Fitting an antibody to an acidic patch on Rap1a

The surface covered by this antibody consists of two helical stretches and a short loop, where aspartates and a glutamate sit among tyrosines and a few basic residues. It belongs to a Rap1a immunity protein domain-containing protein from Rhizobiaceae. Binding was never measured, and all structures and outcomes here are computed predictions.

Target sequence: MRAGIANEILRAACAATVALPLVSEAALAERADISNHAMLGKMDPDERYPFIAGIIEGIAYHRYKAGGKDSQAMNCVYDWFYDDAKAVDQIYESFAEFPDYPPASVIDALVSRKCGKQ

Starting antibody Fv: VH: EVHLLESGGNLVQPGGSLRLSCAASGFTIDDHNMSWVRQAPGKGLEWVSGVYKLSTHADYADAVKGRFTITRDNSKNTLYLQMNSLRAEDTAIYYCAKGHGGNGITFIDSWGQGTLVTVSS VL: DIQMTQSPSSLSASVGDRVTITCQASQDIENDLAWYQQKPGKAPELRIYDATSLHTGVPSRFSGSGSGTDFTFTISSLQPEDIATYYCQQSKKRRFTFGPGTKVDIK

Co-folded model of the target and the binder:
Amino acid sequence: MRAGIANEILRAACAATVALPLVSEAALAERADISNHAMLGKMDPDERYPFIAGIIEGIAYHRYKAGGKDSQAMNCVYDWFYDDAKAVDQIYESFAEFPDYPPASVIDALVSRKCGKQ
Amino acid sequence: EVHLLESGGNLVQPGGSLRLSCAASGFTIDDHNMSWVRQAPGKGLEWVSGVYKLSTHADYADAVKGRFTITRDNSKNTLYLQMNSLRAEDTAIYYCAKGHGGNGITFIDSWGQGTLVTVSS
Amino acid sequence: DIQMTQSPSSLSASVGDRVTITCQASQDIENDLAWYQQKPGKAPELRIYDATSLHTGVPSRFSGSGSGTDFTFTISSLQPEDIATYYCQQSKKRRFTFGPGTKVDIK
Repeated sequence: MRAGIANEILRAACAATVALPLVSEAALAERADISNHAMLGKMDPDERYPFIAGIIEGIAYHRYKAGGKDSQAMNCVYDWFYDDAKAVDQIYESFAEFPDYPPASVIDALVSRKCGKQ
Repeated sequence: EVHLLESGGNLVQPGGSLRLSCAASGFTIDDHNMSWVRQAPGKGLEWVSGVYKLSTHADYADAVKGRFTITRDNSKNTLYLQMNSLRAEDTAIYYCAKGHGGNGITFIDSWGQGTLVTVSS
Repeated sequence: DIQMTQSPSSLSASVGDRVTITCQASQDIENDLAWYQQKPGKAPELRIYDATSLHTGVPSRFSGSGSGTDFTFTISSLQPEDIATYYCQQSKKRRFTFGPGTKVDIK
């Protein structure tokens, strides 16, 4: 759920940044539980795939940069996640197996299994 | 017991629209990849579209992309196919298809009886 | 998209004959292949999944083999109720594709 409403809230916060200390404390407190169970439990079903895809995009780009512009390392991640019919199901099954781990760590482990370690 | 019942097939003119329904029982459709597969008279099977379990993300065959929309309504345990800009080559029996739950499996383990869509002047 | 082919397109055999159908994928699909049986006027039904695994309730005369790009479906002793068209389907890549089908008749 990152609609234009989120952008409007961010703009309003920027316009009144000096006067809104309460926003920063509440936002910091919300980072305490980054387990995939807790994070996915807060999401509507239509938010889950874009969230996962965002993590995949970050992992793919990191492999590209860390490998010295290694397009093959990046494309392995893209070919797996976007083209393999099992990839999304494997991610959800791994979240269920490791519910207390952050989503990015679970997804990165799967990527390492499919595409090799960095 | 898993059961899939398609409905909404009809005779429609080219350029028309139609919405197919697939009422599911014996399982929760949100827990399974669900798809539509069609079969033109006297022809083979053609995958049309699918939607992932636990998600609204969908894929489409090139022949229907931009014209068809697959959706799932979890409160009614029902799968839909909205078909717009229909063409004669869309004439087929449309089957609702259930993917096997769990283990990243994509094969179809259950089929409905199908509903006939005829697109004709 | 992955193209699937099947051979033969049709066959006739006697009751008790061994029937063999082949399926080829245009690229490596590992073991992500299913076989469906469609009897005349009926919806398809799963027979084999993951290339070699027999679906629950399917008679043991049905079997599947192969991996990679070349797959075989076998009926060890053809029965009258096996009159159907048989389709292979790859499930390795999104946008599933089916083979064109093999029609099996009793002569």

Antibody residues are marked HC (heavy chain) or LC (light chain), and unmarked residues belong to the target. Numbering is sequential along each chain. Initially, HC CDR2 lay against Y49, D89 and Y92, HC CDR3 reached A85 and E93, and the LC covered Y82 through K86. Each step applied script-chosen substitutions to the parent sequence, meaning the best design so far.

Step 1 changed L to H at HC position 54 and G to Q at HC position 104. The leucine had rested on Y92, and the glycine had made a backbone hydrogen bond with E93. The pair was predicted to be tolerated, with no gain, and was not kept. The glutamine added contacts with Q90 and E93, but the histidine only grazed the target and HC N33 lost its hydrogen bond to D89, so gains and losses may have cancelled.

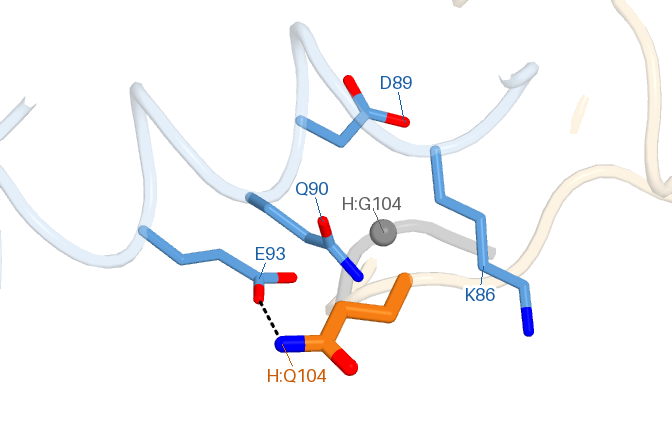
G to Q at HC position 104, with the old residue gray, the new one orange and target residues K86, D89, Q90 and E93 blue. Each close-up shows one of several predicted models, with close polar atoms joined by dashes; the text follows the consensus of the predictions, so the two can differ.

Step 2 substituted R to K at LC position 94, where arginine hydrogen-bonded to the backbone of Y82 and D83. It ranked about the same, leaving the parent sequence unchanged. Lysine kept those bonds and also reached the backbone of F81, suggesting that either long, positive side chain suits these carbonyls.

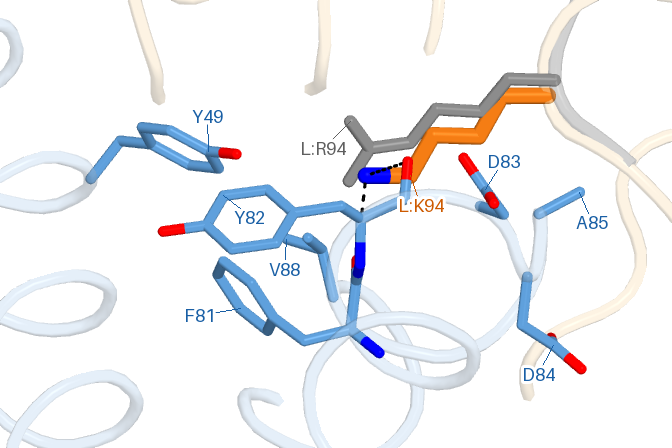
R to K at LC position 94, beside target residues F81 through A85.

Step 3 combined three HC substitutions: H to Y at position 57, N to D at 103 and G to Y at 104. The histidine had touched Y49, while the others had made backbone hydrogen bonds with E93. The variant ranked worse. It could not be placed reliably on the target, so repulsion between the new aspartate and E93 is only a guess.

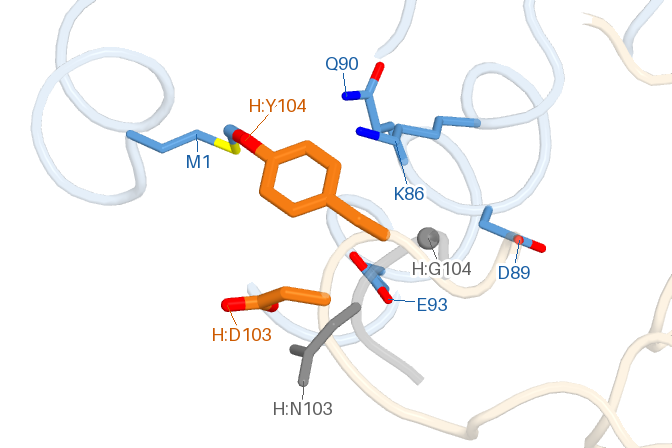
N to D at HC position 103 and G to Y at 104, with target residues D89, Q90 and E93.

In step 4, K to Y at HC position 53 replaced a lysine lying against D89. This was predicted to diminish binding. No dependable structure emerged, but removing a positive charge beside an aspartate is a plausible cost.

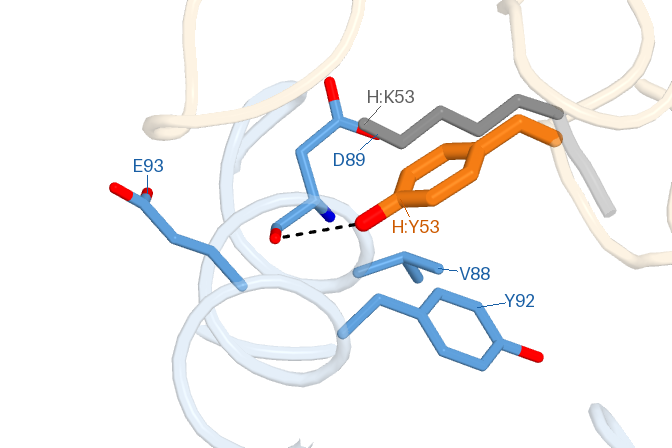
K to Y at HC position 53, with target residues V88, D89, Y92 and E93.

Step 5 made Y to N at HC position 52 and L to Y at HC position 54. The old tyrosine had contacted Y49 and V88, and the leucine Y92. The design ranked better and became the parent sequence. HC N52 hydrogen-bonded to D89, and HC Y54 lay across D89 and Y92. An amide for the carboxylate and a broad ring for the helix could both have helped, though this step did not separate them.

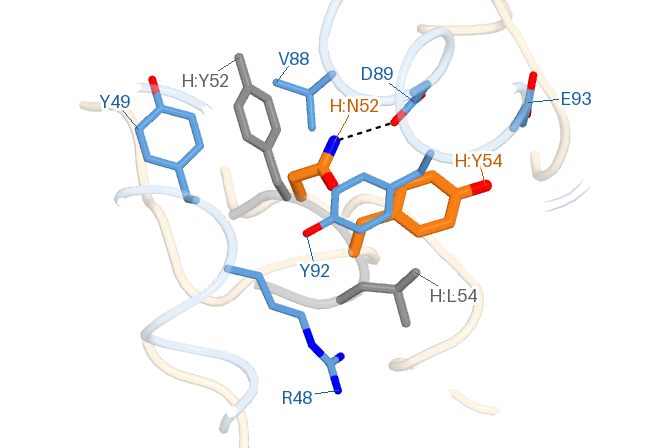
Y to N at HC position 52 and L to Y at 54, near target residues Y49, V88, D89 and Y92.

Step 6 brought together N to K at HC position 52, N to W at HC position 103 and K to Y at LC position 92. The asparagines had contacted D89 and E93 respectively, and the lysine had formed a salt bridge with D84 and a backbone bond with A85. The set was predicted to be severely damaging. Losing the salt bridge or adding bulk might be responsible, but the modelled complex was too uncertain to tell.

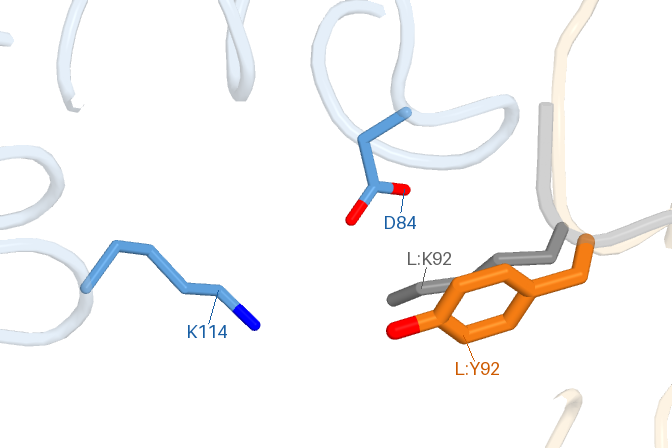
K to Y at LC position 92, with target residues D84 and K114.

Step 7, N to G at HC position 52, removed a side chain that hydrogen-bonded to D89. The ranking hardly moved, and the asparagine stayed. Glycine made no lasting contact, which suggests that this bond was dispensable.

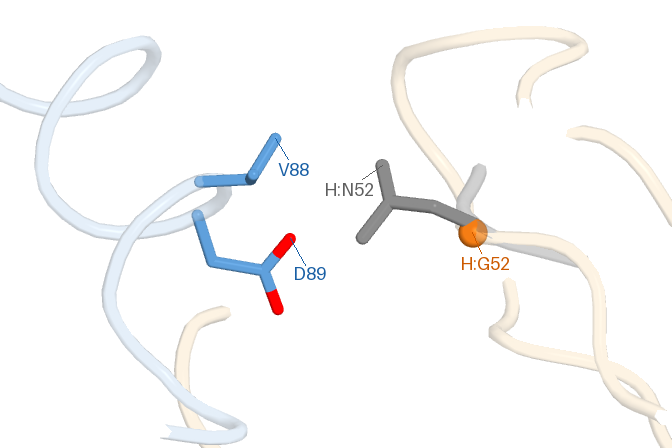
N to G at HC position 52, beside target residues V88 and D89.

Step 8 changed S to T at HC position 55, where serine only brushed P45, Y49 and Y92. This was predicted to boost binding greatly and was carried forward. Threonine settled against R48 and Y49, while HC Y54 gained a backbone hydrogen bond with R48 and contact with E93, and HC T56 reached P45. The extra methyl group probably filled a gap and steadied the surrounding loop.

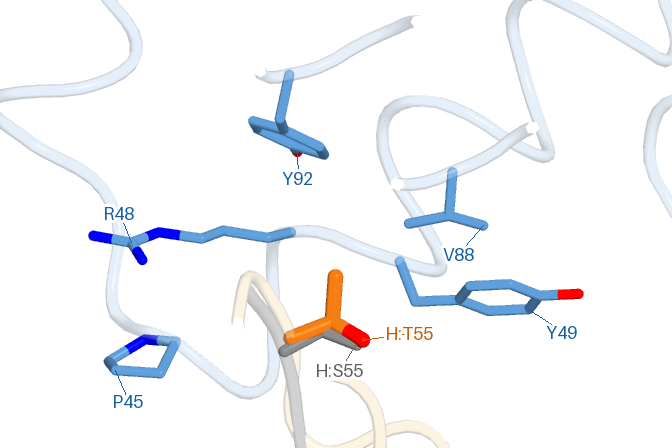
S to T at HC position 55, among target residues P45, R48, Y49 and Y92.

Step 9 introduced N to L at HC position 33, N to R at HC position 52 and K to S at LC position 93. Both asparagines had hydrogen-bonded to D89, and the lysine had leaned on D83. The result ranked far worse. Arginine formed a salt bridge with D89 and serine bonded to D83, but leucine found no partner and HC Y54 lost its bonds to R48 and E93. The bulky arginine may have displaced that tyrosine.

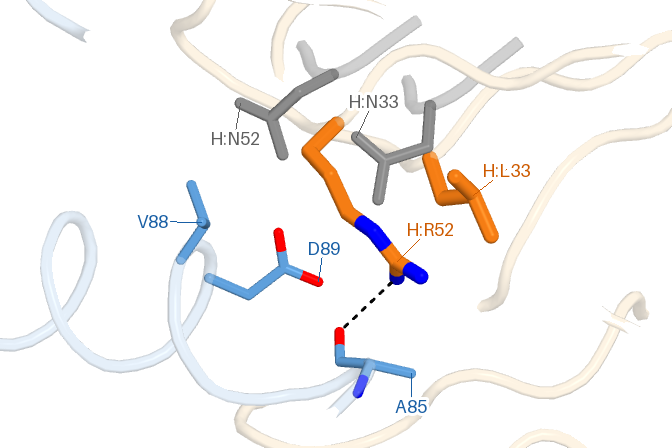
N to L at HC position 33 and N to R at 52, with target residues A85, V88 and D89.

Step 10 substituted Y to G at HC position 54, whose tyrosine spanned D89, Y92 and E93 and bonded to R48 and E93. Predicted binding diminished sharply. Glycine scarcely met the target, and HC N52, HC T55 and HC T56 lost contacts too, implying that the ring also held its neighbors in place.

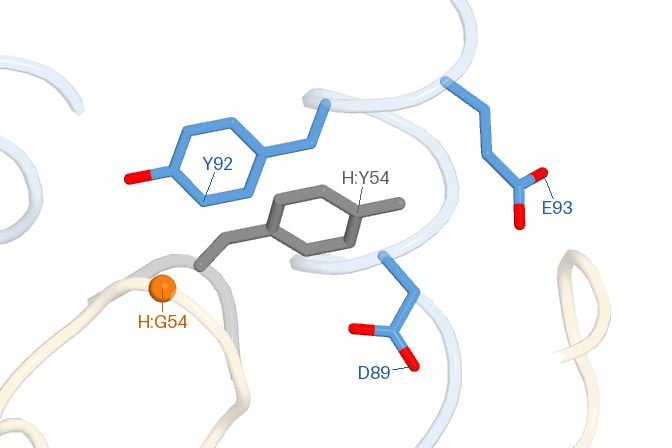
Y to G at HC position 54, facing target residues D89, Y92 and E93.

Step 11 made T to S at HC position 56, G to S at HC position 104 and R to K at LC position 94. The threonine had touched P45 and D46, the glycine K86, and the arginine the backbone of F81 and D83. The combination was predicted to be advantageous and became the parent sequence. HC S56 made no steady contact, HC S104 met K86 and hydrogen-bonded to E93, and LC K94 lay along Y82, D83 and D84. Since that lysine alone had been neutral earlier, the HC changes may have mattered more.

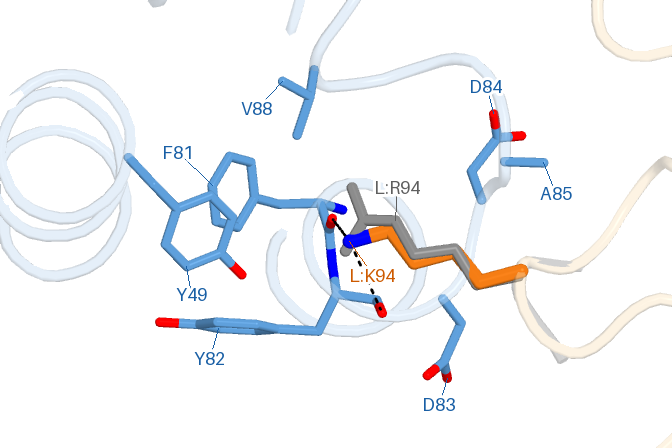
R to K at LC position 94, with target residues F81, Y82, D83 and D84.

Step 12 altered HC CDR3 with G to V at position 99, N to A at 103 and T to I at 106. The glycine had no stable contact, the asparagine touched E93, and the threonine touched A85 and K86. This design ranked better and was adopted. Alanine nestled against D89 and Q90, with a backbone bond to Q90, while isoleucine stayed on A85 and valine remained off the target. HC S104 traded its E93 bonds for a backbone bond with K86, so the benefit may have come from reseating the whole loop.

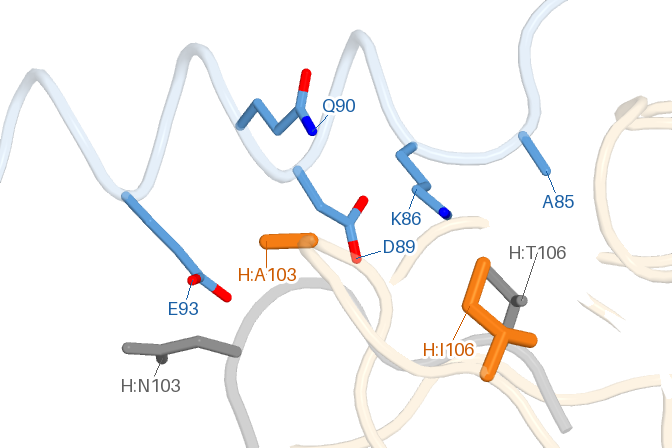
N to A at HC position 103 and T to I at 106, with the old binder laid onto the new pose near target residues A85, D89 and Q90.

In step 13, G to H at HC position 101 added a side chain where glycine had skimmed D89. It was predicted to be damaging. Histidine contacted D89 and bonded to the backbone of A85, but HC A103 lost touch with D89, perhaps through crowding.

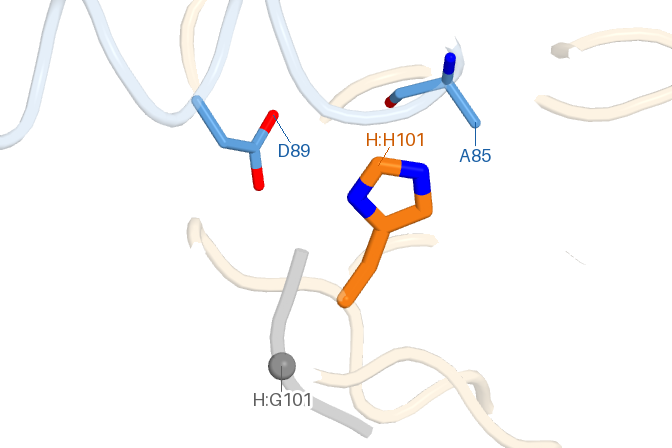
G to H at HC position 101, beside target residues A85 and D89.

Step 14 changed N to K at HC position 52, S to R at HC position 56 and I to M at HC position 106. The old residues had respectively bonded to D89, grazed P45 and rested on A85. The variant ranked worse. Lysine made a salt bridge with D89, arginine met P45 and methionine reached K86, yet HC A103 lost D89 and HC S104 lost its K86 bond. The longer side chains may have unsettled HC CDR3.

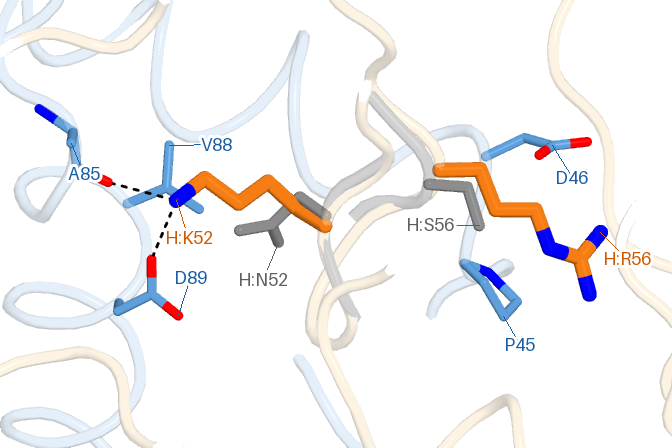
N to K at HC position 52 and S to R at 56, with target residues P45, D46, A85 and D89.

Step 15 substituted F to I at LC position 96, which had only light contact with A85. The change was predicted to be tolerated but offered no advantage, so phenylalanine remained. Isoleucine did not engage the target, consistent with a peripheral position.

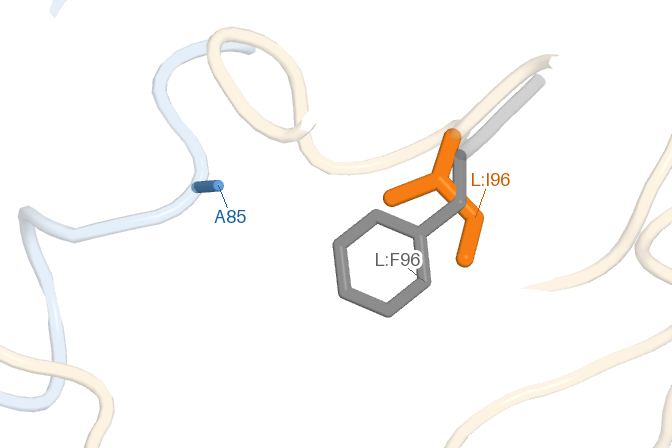
F to I at LC position 96, near target residue A85.

Step 16 combined Y to D at HC position 54, K to I at LC position 93 and K to F at LC position 94. The tyrosine had covered D89, Y92 and E93, both lysines had touched D83, and LC K94 had bonded to the backbone of F81 and Y82. The design ranked far worse. Aspartate put a negative charge close to D89, isoleucine still touched D83, and phenylalanine lost the bonds to F81 and Y82. A poorer charge match with this acidic surface is a likely cause.

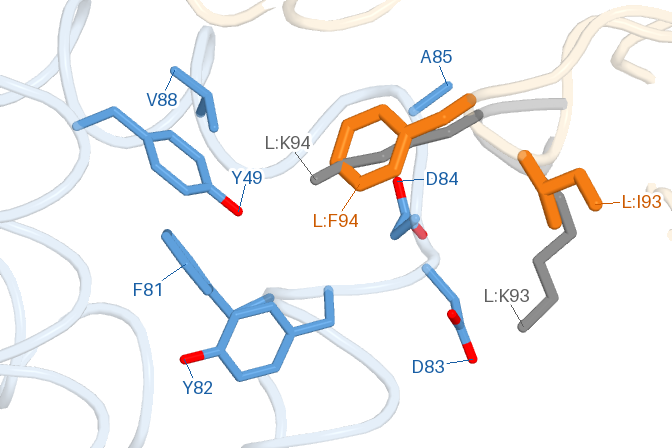
K to I at LC position 93 and K to F at 94, along target residues F81 through A85.

Step 17 made H to W at HC position 57, G to N at HC position 101 and K to N at LC position 94. The histidine had lain on Y49, the glycine had skimmed D89, and the lysine had gripped F81 through D83. Together they were predicted to diminish binding greatly. Tryptophan left Y49, and LC N94 no longer reached F81. HC N101 bonded to D89 while HC N33 and HC N52 lost their bonds to it, possibly reflecting competition for that carboxylate.

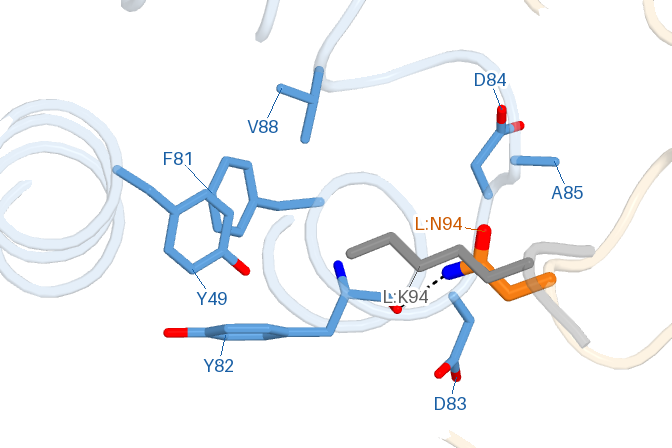
K to N at LC position 94, with target residues F81, Y82 and D83.

The best design came from step 12 and ranked far better than the start. Its HC carried Y to N at position 52, L to Y at 54, S to T at 55, T to S at 56, G to V at 99, N to A at 103, G to S at 104 and T to I at 106. Its LC carried R to K at position 94.

Final sequence: VH: EVHLLESGGNLVQPGGSLRLSCAASGFTIDDHNMSWVRQAPGKGLEWVSGVNKYTSHADYADAVKGRFTITRDNSKNTLYLQMNSLRAEDTAIYYCAKVHGGASIIFIDSWGQGTLVTVSS VL: DIQMTQSPSSLSASVGDRVTITCQASQDIENDLAWYQQKPGKAPELRIYDATSLHTGVPSRFSGSGSGTDFTFTISSLQPEDIATYYCQQSKKKRFTFGPGTKVDIK

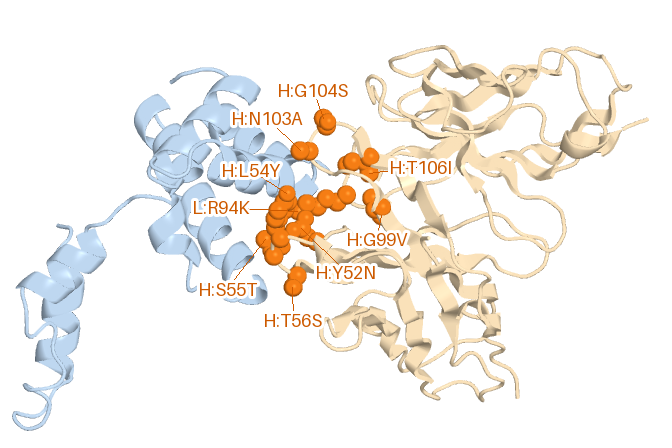
The whole final complex, with the target pale blue, the binder pale orange and side chains that differ from the start as orange spheres.

Against this target, the predictions most clearly favor a tyrosine at HC 54 across D89, Y92 and E93, and a small, branched threonine at HC 55 against R48 and Y49. They also favor meeting the target's charges, with HC N33 and HC K53 at D89, LC K92 at D84 and LC D32 at K86, although of these only HC K53 was changed alone. Lysine or arginine suits LC 94, and compact residues suit HC 52, 101, 103 and 104. The predictions argue against placing acidic residues near D89 and E93, trading interface lysines for aromatic rings, or crowding D89 with long side chains, even ones that offer a salt bridge.